A minibinder for ribosomal RNA small subunit methyltransferase E

The site on this Lactobacillaceae enzyme, ribosomal RNA small subunit methyltransferase E, posed a problem of mixed chemistry. Its helices, strands and loops presented aliphatic side chains among threonines, glutamates, lysines and an arginine. A binder had to fit that surface while making up for any water it displaced from polar and charged groups.

Target sequence: MQRYFVKQPLKIQAELQLSKEDSHHLIRVMRTDIGQDVEVVDPDGKVFIAEVLKSGSIATLRTKEDITKSVELPVDITIACGISKGDKNEQIIKRGTEMGAKHFIFFESRYSVARWSEPKVEKKLKRLREIAKGAAEQSHRQLIPTVVFIKAPALFETTIEHRMVAYEESAKQDEHANFKSLLLQLKAGDQLLAVFGPEGGFAEEEIQKFTEHQFVLAGLGPRILRAETAPMYLLSAVSYQFELK

Starting design: QPITSAERKKAVAMLKKASKGAELSPEEREKIKADLRAQVAKGSAEELRFYKQLFFLLPPFLKIVEERLRQ

The two are predicted to dock like this:
Amino acid sequence: MQRYFVKQPLKIQAELQLSKEDSHHLIRVMRTDIGQDVEVVDPDGKVFIAEVLKSGSIATLRTKEDITKSVELPVDITIACGISKGDKNEQIIKRGTEMGAKHFIFFESRYSVARWSEPKVEKKLKRLREIAKGAAEQSHRQLIPTVVFIKAPALFETTIEHRMVAYEESAKQDEHANFKSLLLQLKAGDQLLAVFGPEGGFAEEEIQKFTEHQFVLAGLGPRILRAETAPMYLLSAVSYQFELK
Amino acid sequence: QPITSAERKKAVAMLKKASKGAELSPEEREKIKADLRAQVAKGSAEELRFYKQLFFLLPPFLKIVEERLRQ
Repeated sequence: MQRYFVKQPLKIQAELQLSKEDSHHLIRVMRTDIGQDVEVVDPDGKVFIAEVLKSGSIATLRTKEDITKSVELPVDITIACGISKGDKNEQIIKRGTEMGAKHFIFFESRYSVARWSEPKVEKKLKRLREIAKGAAEQSHRQLIPTVVFIKAPALFETTIEHRMVAYEESAKQDEHANFKSLLLQLKAGDQLLAVFGPEGGFAEEEIQKFTEHQFVLAGLGPRILRAETAPMYLLSAVSYQFELK
Repeated sequence: QPITSAERKKAVAMLKKASKGAELSPEEREKIKADLRAQVAKGSAEELRFYKQLFFLLPPFLKIVEERLRQ
């Protein structure tokens, strides 16, 4: 059953129209017929089964049943990544959304080879937000993760209590207690800011600055993970800790 | 109403300035706050929600957006 996000609060028996783009996807791409059901998610994360009333260029739906059930991680995970070349930023968004991230932050770090020029930043973010929306729909999330681009100094302005930076040198030294302790300290409703480097990692000066601002240096297991893999390891461990145990 | 490309670009540019952190003088920081107040005072609900998403990591600026949303 397909899931679509809408911008208005919903209740049972509400009539609504999908956007032109979502209508095209539902009717033309998915070939959904009048009388068939879809899921719609409102801005508050309420989930409804809705019946297709009218097809065409714009689909009209009517909500039938509130099926709201929390599927969101009980902790708010912010994934902050130094930008990378190629499709790695898109992969982080796509897979991180599927695995329950709430916020994505991209920034230029010292060893980022990629640079996002000022005129193109908004267009790149629009594309990444579209990927987050599609991944949230595919994975049946109740929200679409946010995606922002910042200068690195903003990371140090955070008031988020739990902070970590994934650091390759910690993993090489079999330092795993910091990540384990962090997970054991997290409680439902908490926020975690987890910072990851680009392919080249972090300079020692960058790590010193993270440490000065109460970021915990964390190794993510005994193997060295690629930049696009490391956030998934973190999200998997969080999910196990809070959803399976 | 959908937020326009021009509105998104303005918001993103404002976030970039605000994200300089300690590199901002107190005067620069207050000017950015004043500019943000002026912008959100005129903004649609859609534009304000976009500002809220952009500024979630920067509490002094986020507070300005949230105060406007409550009105």

All structures came from modelling, and every effect on binding was predicted from those modelled interfaces rather than measured.

The starting design, a 71-residue minibinder, met the target through two regions. Its first helix lay against target Glu118, Glu122 and Leu125 and the stretch from Ile150 to Ala154. Its third helix, the following loop and the start of the fourth helix met the target's strands and neighboring residues. Each mutant was made from the best design so far and compared with it.

The first mutant, p.Gln53His, was predicted to be highly damaging. Binder Gln53, in the third helix, had rested against target Thr146, and with histidine there the binder could not be placed with confidence. A rigid ring may have fitted poorly where a flexible amide had served, although this contact alone did not explain so large an effect.

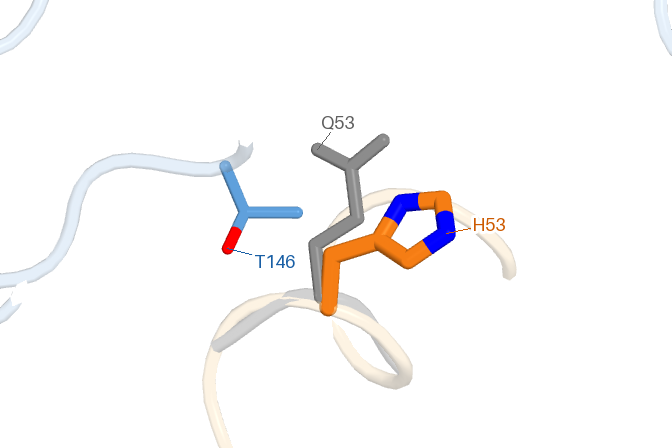
The p.Gln53His mutant is laid onto the earlier pose near target Thr146, with the old side chain gray, the new one orange and target residues blue. Throughout, dashed lines are the polar contacts of just the one model drawn; the text counts only contacts that most of the models share.

For p.Leu58Lys, the predicted effect was strongly negative. Leu58, in the binder's loop, had touched target Ala154 and Glu157, whereas the mutant had no reliable binding arrangement. Lysine could in principle pair with the glutamate, but that apparently did not make up for losing a branched nonpolar group beside the alanine.

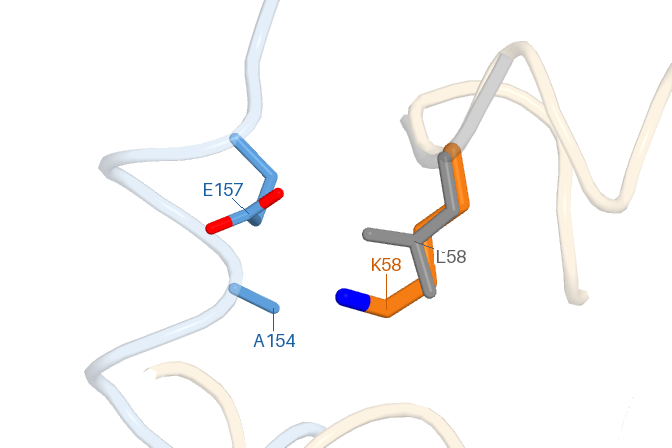
The p.Leu58Lys mutant is overlaid on the earlier pose beside target Ala154 and Glu157.

The pair p.Phe50Asp + p.Leu54Arg was predicted to destabilize the complex severely. In the binder's third helix, Phe50 had lain against target Arg129 and Leu54 against target Val148. No convincing complex remained, even though aspartate could complement the target arginine. Replacing two hydrophobic side chains with charges was a plausible cause, but their shares could not be separated.

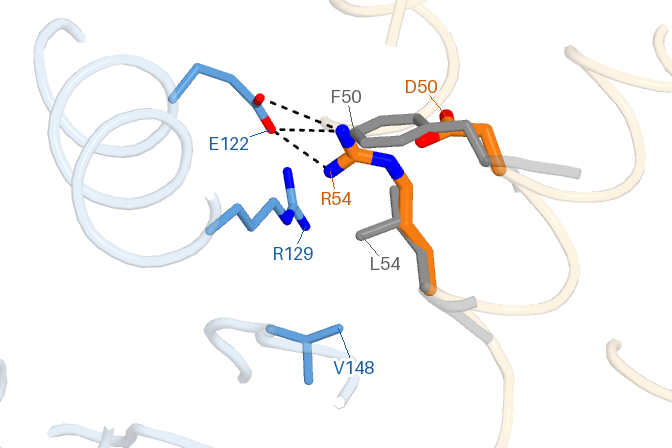
The mutations p.Phe50Asp + p.Leu54Arg are shown with target Glu122, Arg129 and Val148.

Next, p.Ser19Phe + p.Leu57Val was computed to be very unfavorable. Ser19, in the binder's first helix, had nestled against target Ile150 and Lys151, with a hydrogen bond to the Lys151 backbone and a backbone-to-backbone bond with Ala154. Binder loop residue Leu57 had reached target Ile105, Leu155 and Thr158. The mutant's placement was uncertain, perhaps because phenylalanine crowded the close backbone approach, because valine fell short of leucine's partners, or both.

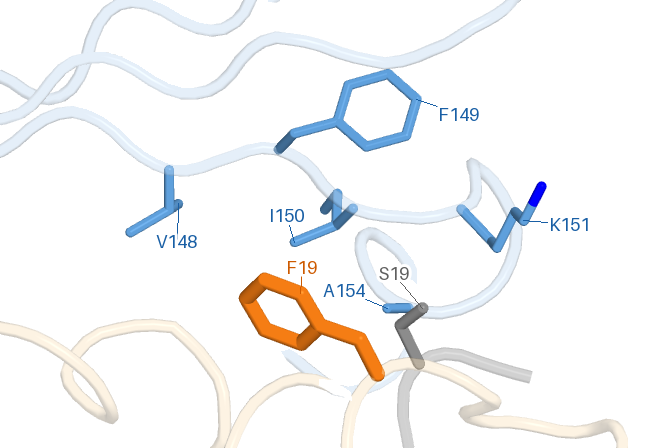
The p.Ser19Phe mutation is shown with target Val148, Phe149, Ile150, Lys151 and Ala154.

The mutant p.Lys9Arg + p.Val12Ile was predicted to be advantageous. Both mutations lay in the binder's first helix. Arg9 kept the positive charge and the contact with target Glu122 that lysine had provided. Ile12 kept valine's contact with target Leu125 and also reached Glu122. Its extra carbon may have filled the space against the target helix better, but neither mutation was tested alone. Both were carried forward in the new best design so far.

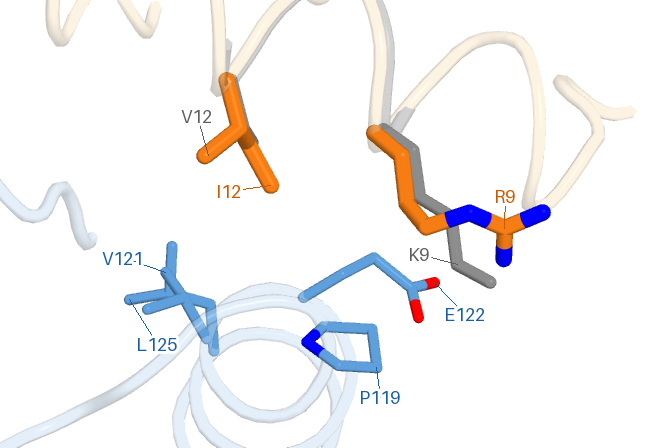
The mutations p.Lys9Arg + p.Val12Ile appear with target Pro119, Val121, Glu122 and Leu125.

On that background, p.Pro59Leu was expected to hurt badly. Pro59 had met target Thr159 from the start of the binder's fourth helix, and the leucine mutant gave no trustworthy model of the complex. Proline restricts the backbone and often suits the beginning of a helix, so it may also have held the preceding loop in position.

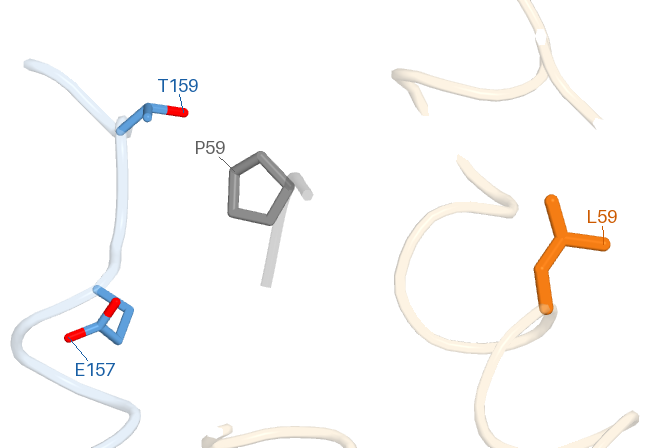
The p.Pro59Leu mutant is superimposed on the earlier pose near target Glu157 and Thr159.

With p.Phe56Ile + p.Pro59Asn, the predicted effect was sharply negative. In the best design so far, binder loop residue Phe56 lay against target Thr78 and His103, and Pro59 against target Thr159. The mutant could not be positioned reliably. It had given up both a flat aromatic face and a backbone restraint, and either loss could have been responsible.

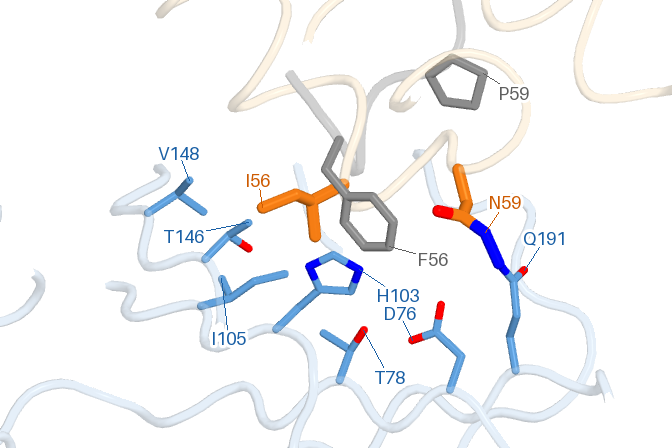
The mutations p.Phe56Ile + p.Pro59Asn are drawn with target residues including Thr78, His103 and Ile105.

The mutation p.Leu15Trp was computed to be highly unfavorable. Leu15, in the binder's first helix, had made an aliphatic contact with target Ile150, while tryptophan left the binding geometry unresolved. Nonpolar character was evidently not enough, and the broad ring was probably too large for the space.

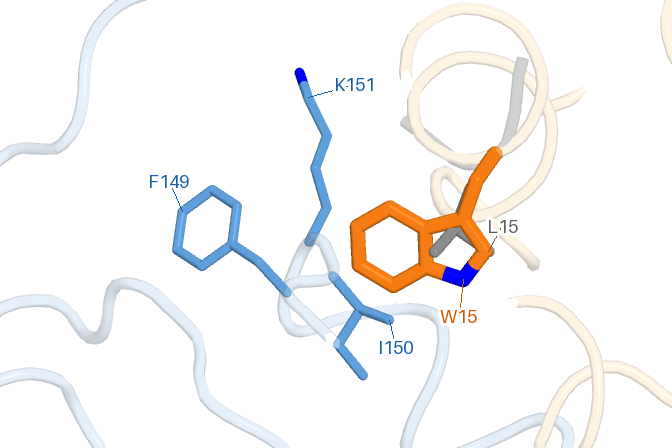
The p.Leu15Trp mutant is laid onto the earlier pose beside target Phe149, Ile150 and Lys151.

The mutant p.Leu54Asp was predicted to destabilize the complex greatly. Binder Leu54 had covered target Val148, and no dependable interface emerged with aspartate. A carboxylate is costly to bury against valine and is also a poor helix former. The earlier mutant containing Arg54 was consistent with this position disfavoring charge of either sign.

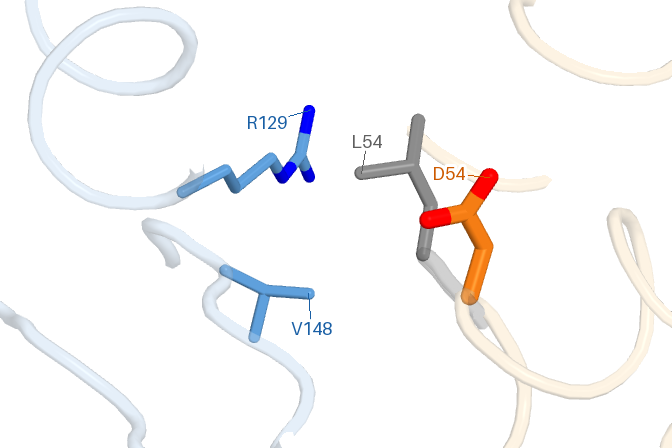
The p.Leu54Asp mutation is shown with target Arg129 and Val148.

Together, p.Ser19Asp + p.Pro59Asp were expected to hurt severely. Binder Ser19 had sat against target Ile150 and Lys151, sharing a backbone hydrogen bond with Ala154, while binder Pro59 had touched target Thr159. The double mutant had no clear binding mode. It placed a charge near the target backbone and removed the proline restraint, and this comparison could not distinguish the two.

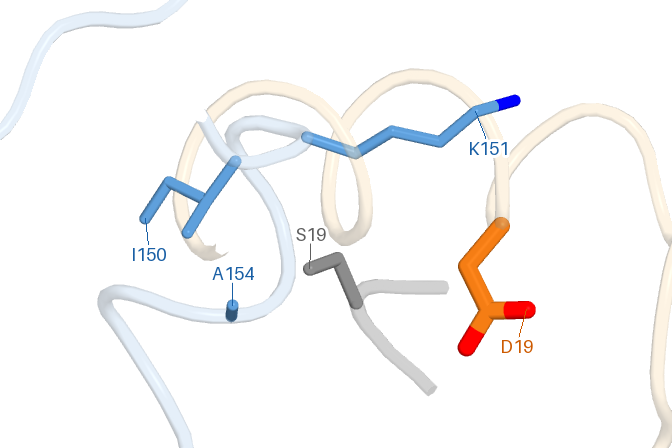
The p.Ser19Asp mutation of the double mutant is overlaid on the earlier pose with target Ile150, Lys151 and Ala154.

By itself, p.Ser19Asp was predicted to be very damaging, so it sufficed for a large loss even with Pro59 intact. Serine's close fit against target Ile150, Lys151 and Ala154 again gave way to an uncertain placement. Any attraction to the lysine was presumably outweighed by the cost of fitting a larger, strongly hydrated group against the backbone.

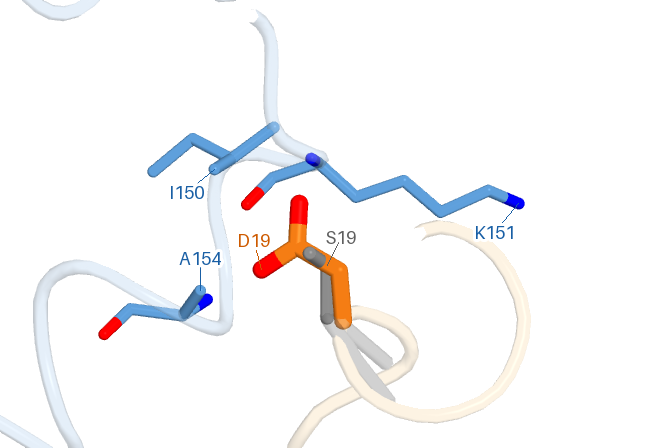
The single mutant p.Ser19Asp is overlaid on the earlier pose with target Ile150, Lys151 and Ala154.

The predicted effect of p.Ile12Trp was strongly negative. Binder Ile12 had fitted against target Glu122 and Leu125, but the tryptophan mutant could not be seated convincingly. Since valine and isoleucine had both been accommodated, this face of the target helix seemed to have room for a compact branched side chain but not for a bulky double ring.

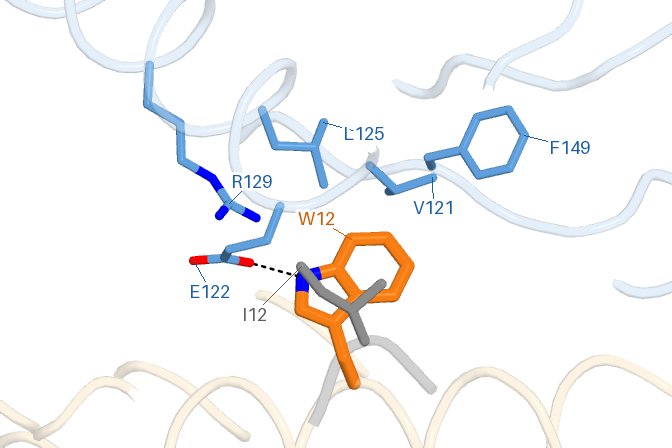
The p.Ile12Trp mutation appears with target Val121, Glu122, Leu125, Arg129 and Phe149.

The mutation p.Phe56Trp was predicted to stabilize the complex. Binder Trp56 retained phenylalanine's contacts with target Thr78 and His103 and added Ile105 and Ile160, suggesting that the larger ring covered more of this hydrophobic patch. Elsewhere, binder Leu54 lost contact with target Val148, Leu57 with target Thr158, and Leu58 with target Glu157. The wider reach apparently outweighed those losses, and Trp56 joined Arg9 and Ile12 in the best design so far.

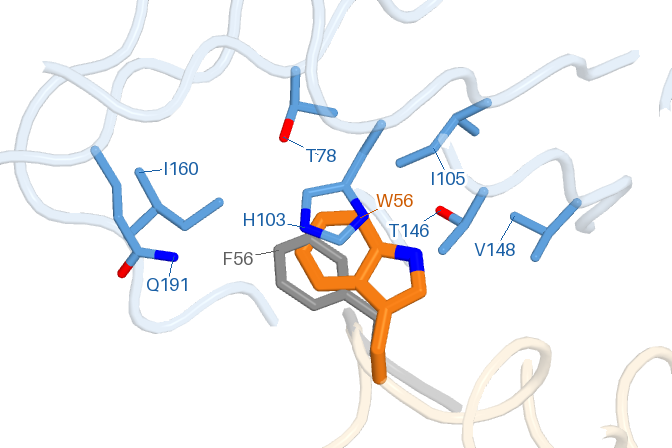
The p.Phe56Trp mutation is drawn with target residues including Thr78, His103, Ile105 and Ile160.

At the adjacent loop position, p.Leu57Glu was computed to be deeply unfavorable. Binder Leu57 had still been touching target Ile105, and glutamate left no credible bound arrangement. A charged group probably could not shed its water to lie against isoleucine as leucine had done.

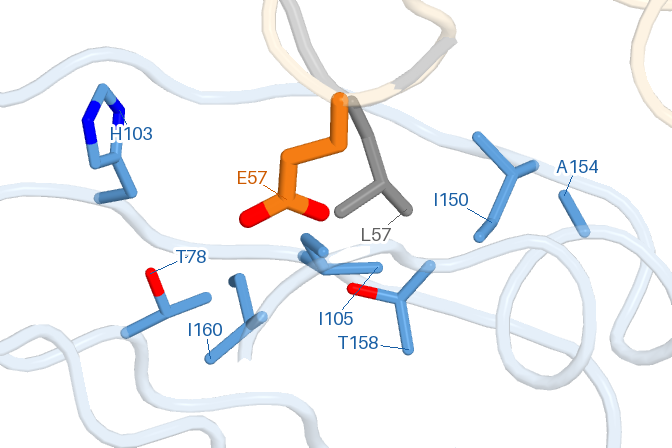
The p.Leu57Glu mutant is laid onto the earlier pose among target residues including Ile105, Ile150, Ala154 and Thr158.

The combination p.Ser5Phe + p.Ser19Asn was expected to hurt a great deal. In the binder's first helix, Ser5 had only grazed target Glu122, whereas Ser19 had lain against target Ile150 and Lys151 and hydrogen-bonded to the backbone at Lys151 and Ala154. The mutant's interface was poorly defined. Crowding by asparagine would agree with the other replacements of Ser19, though a contribution from Phe5 could not be excluded.

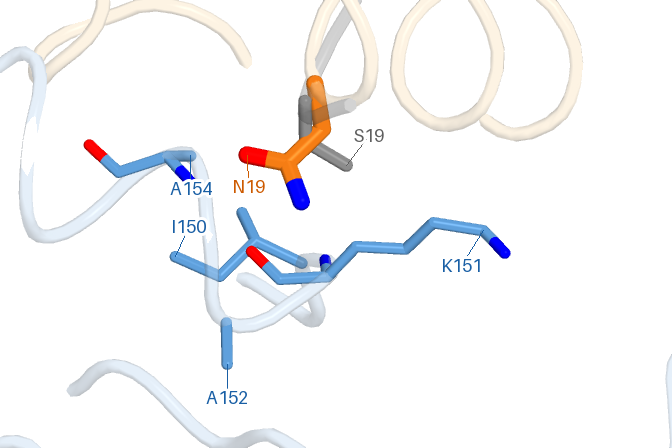
The p.Ser19Asn mutation is superimposed on the earlier pose with target Ile150, Lys151, Ala152 and Ala154.

For p.Leu15Tyr + p.Ala22Met, the predicted effect was large and negative. Binder Leu15 had contacted target Ile150, and Ala22, in a binder loop, had just brushed target Glu157. No well-supported complex was obtained. Tyrosine may have been too bulky at position 15, as was inferred for tryptophan, but the longer methionine could also have interfered.

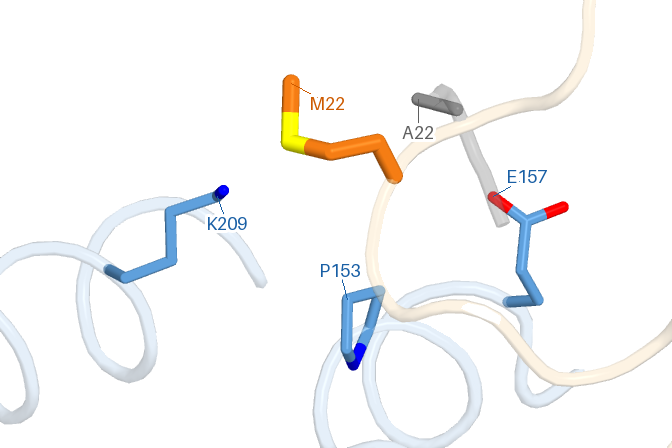
The p.Ala22Met mutation is overlaid on the earlier pose near target Pro153, Glu157 and Lys209.

The mutant p.Trp56Glu was predicted to be severely damaging. Binder Trp56 had spanned target Thr78, His103, Ile105 and Ile160, and with glutamate the binder's position became doubtful. The likely cause was the exchange of a broad ring for a charge beside two isoleucines, in keeping with a preference for aromatic side chains here.

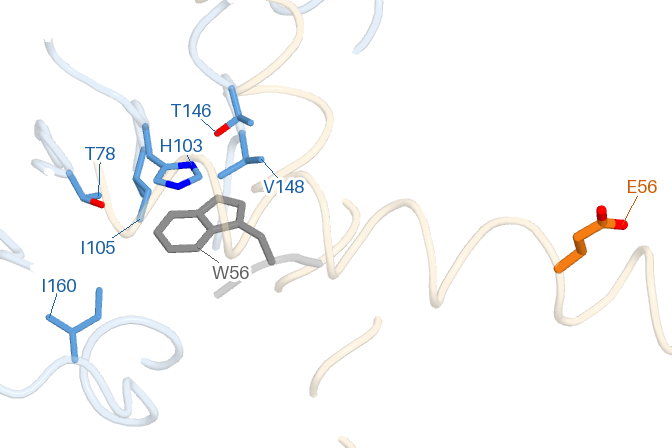
The p.Trp56Glu mutation is shown with target residues including Thr78, His103, Ile105 and Ile160.

The best design overall carried p.Lys9Arg + p.Val12Ile + p.Phe56Trp. It was computed to be far more favorable than the starting design, and its interface was modelled with confidence.

Final sequence: QPITSAERRKAIAMLKKASKGAELSPEEREKIKADLRAQVAKGSAEELRFYKQLFWLLPPFLKIVEERLRQ

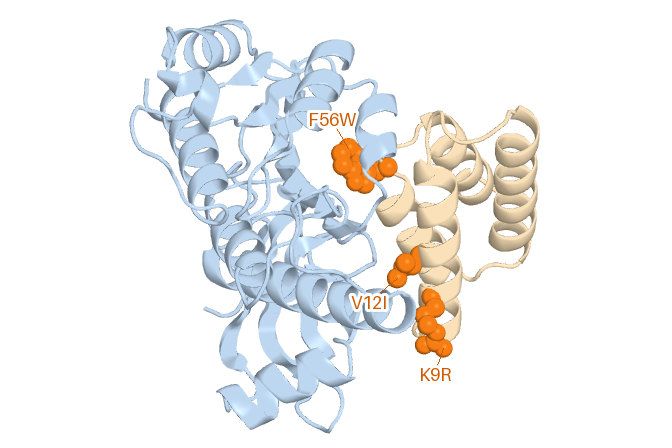
The whole final complex is shown with the target pale blue, the binder pale orange and the side chains changed by p.Lys9Arg + p.Val12Ile + p.Phe56Trp as orange spheres.

The predictions favored a binder whose side chains matched the local space in both contact regions. In the first helix, that meant isoleucine at position 12 against target Val121, Glu122 and Leu125, leucine at 15 against target Ile150, and a small serine at 19 where the backbones met. Arginine at 9 was favored only as part of a pair with Ile12. Salt bridges from binder Arg8, Lys16 and Glu46 to target Glu122, Glu118 and Lys7, respectively, were present in the final model but were never varied.

In the second region, the predictions favored a large aromatic residue at binder position 56, with tryptophan ahead of phenylalanine, followed by leucines at 57 and 58 facing target Ile105 and Ala154, and proline at 59. They also supported keeping binder Gln53 and, less directly, Phe50, which was changed only in a pair, and Leu54, which no longer touched the target in the final model. They argued against bulky rings at binder positions 12 and 15, larger residues at 19, and charges at 54, 56, 57 and 58, even where the target offered an opposite charge nearby.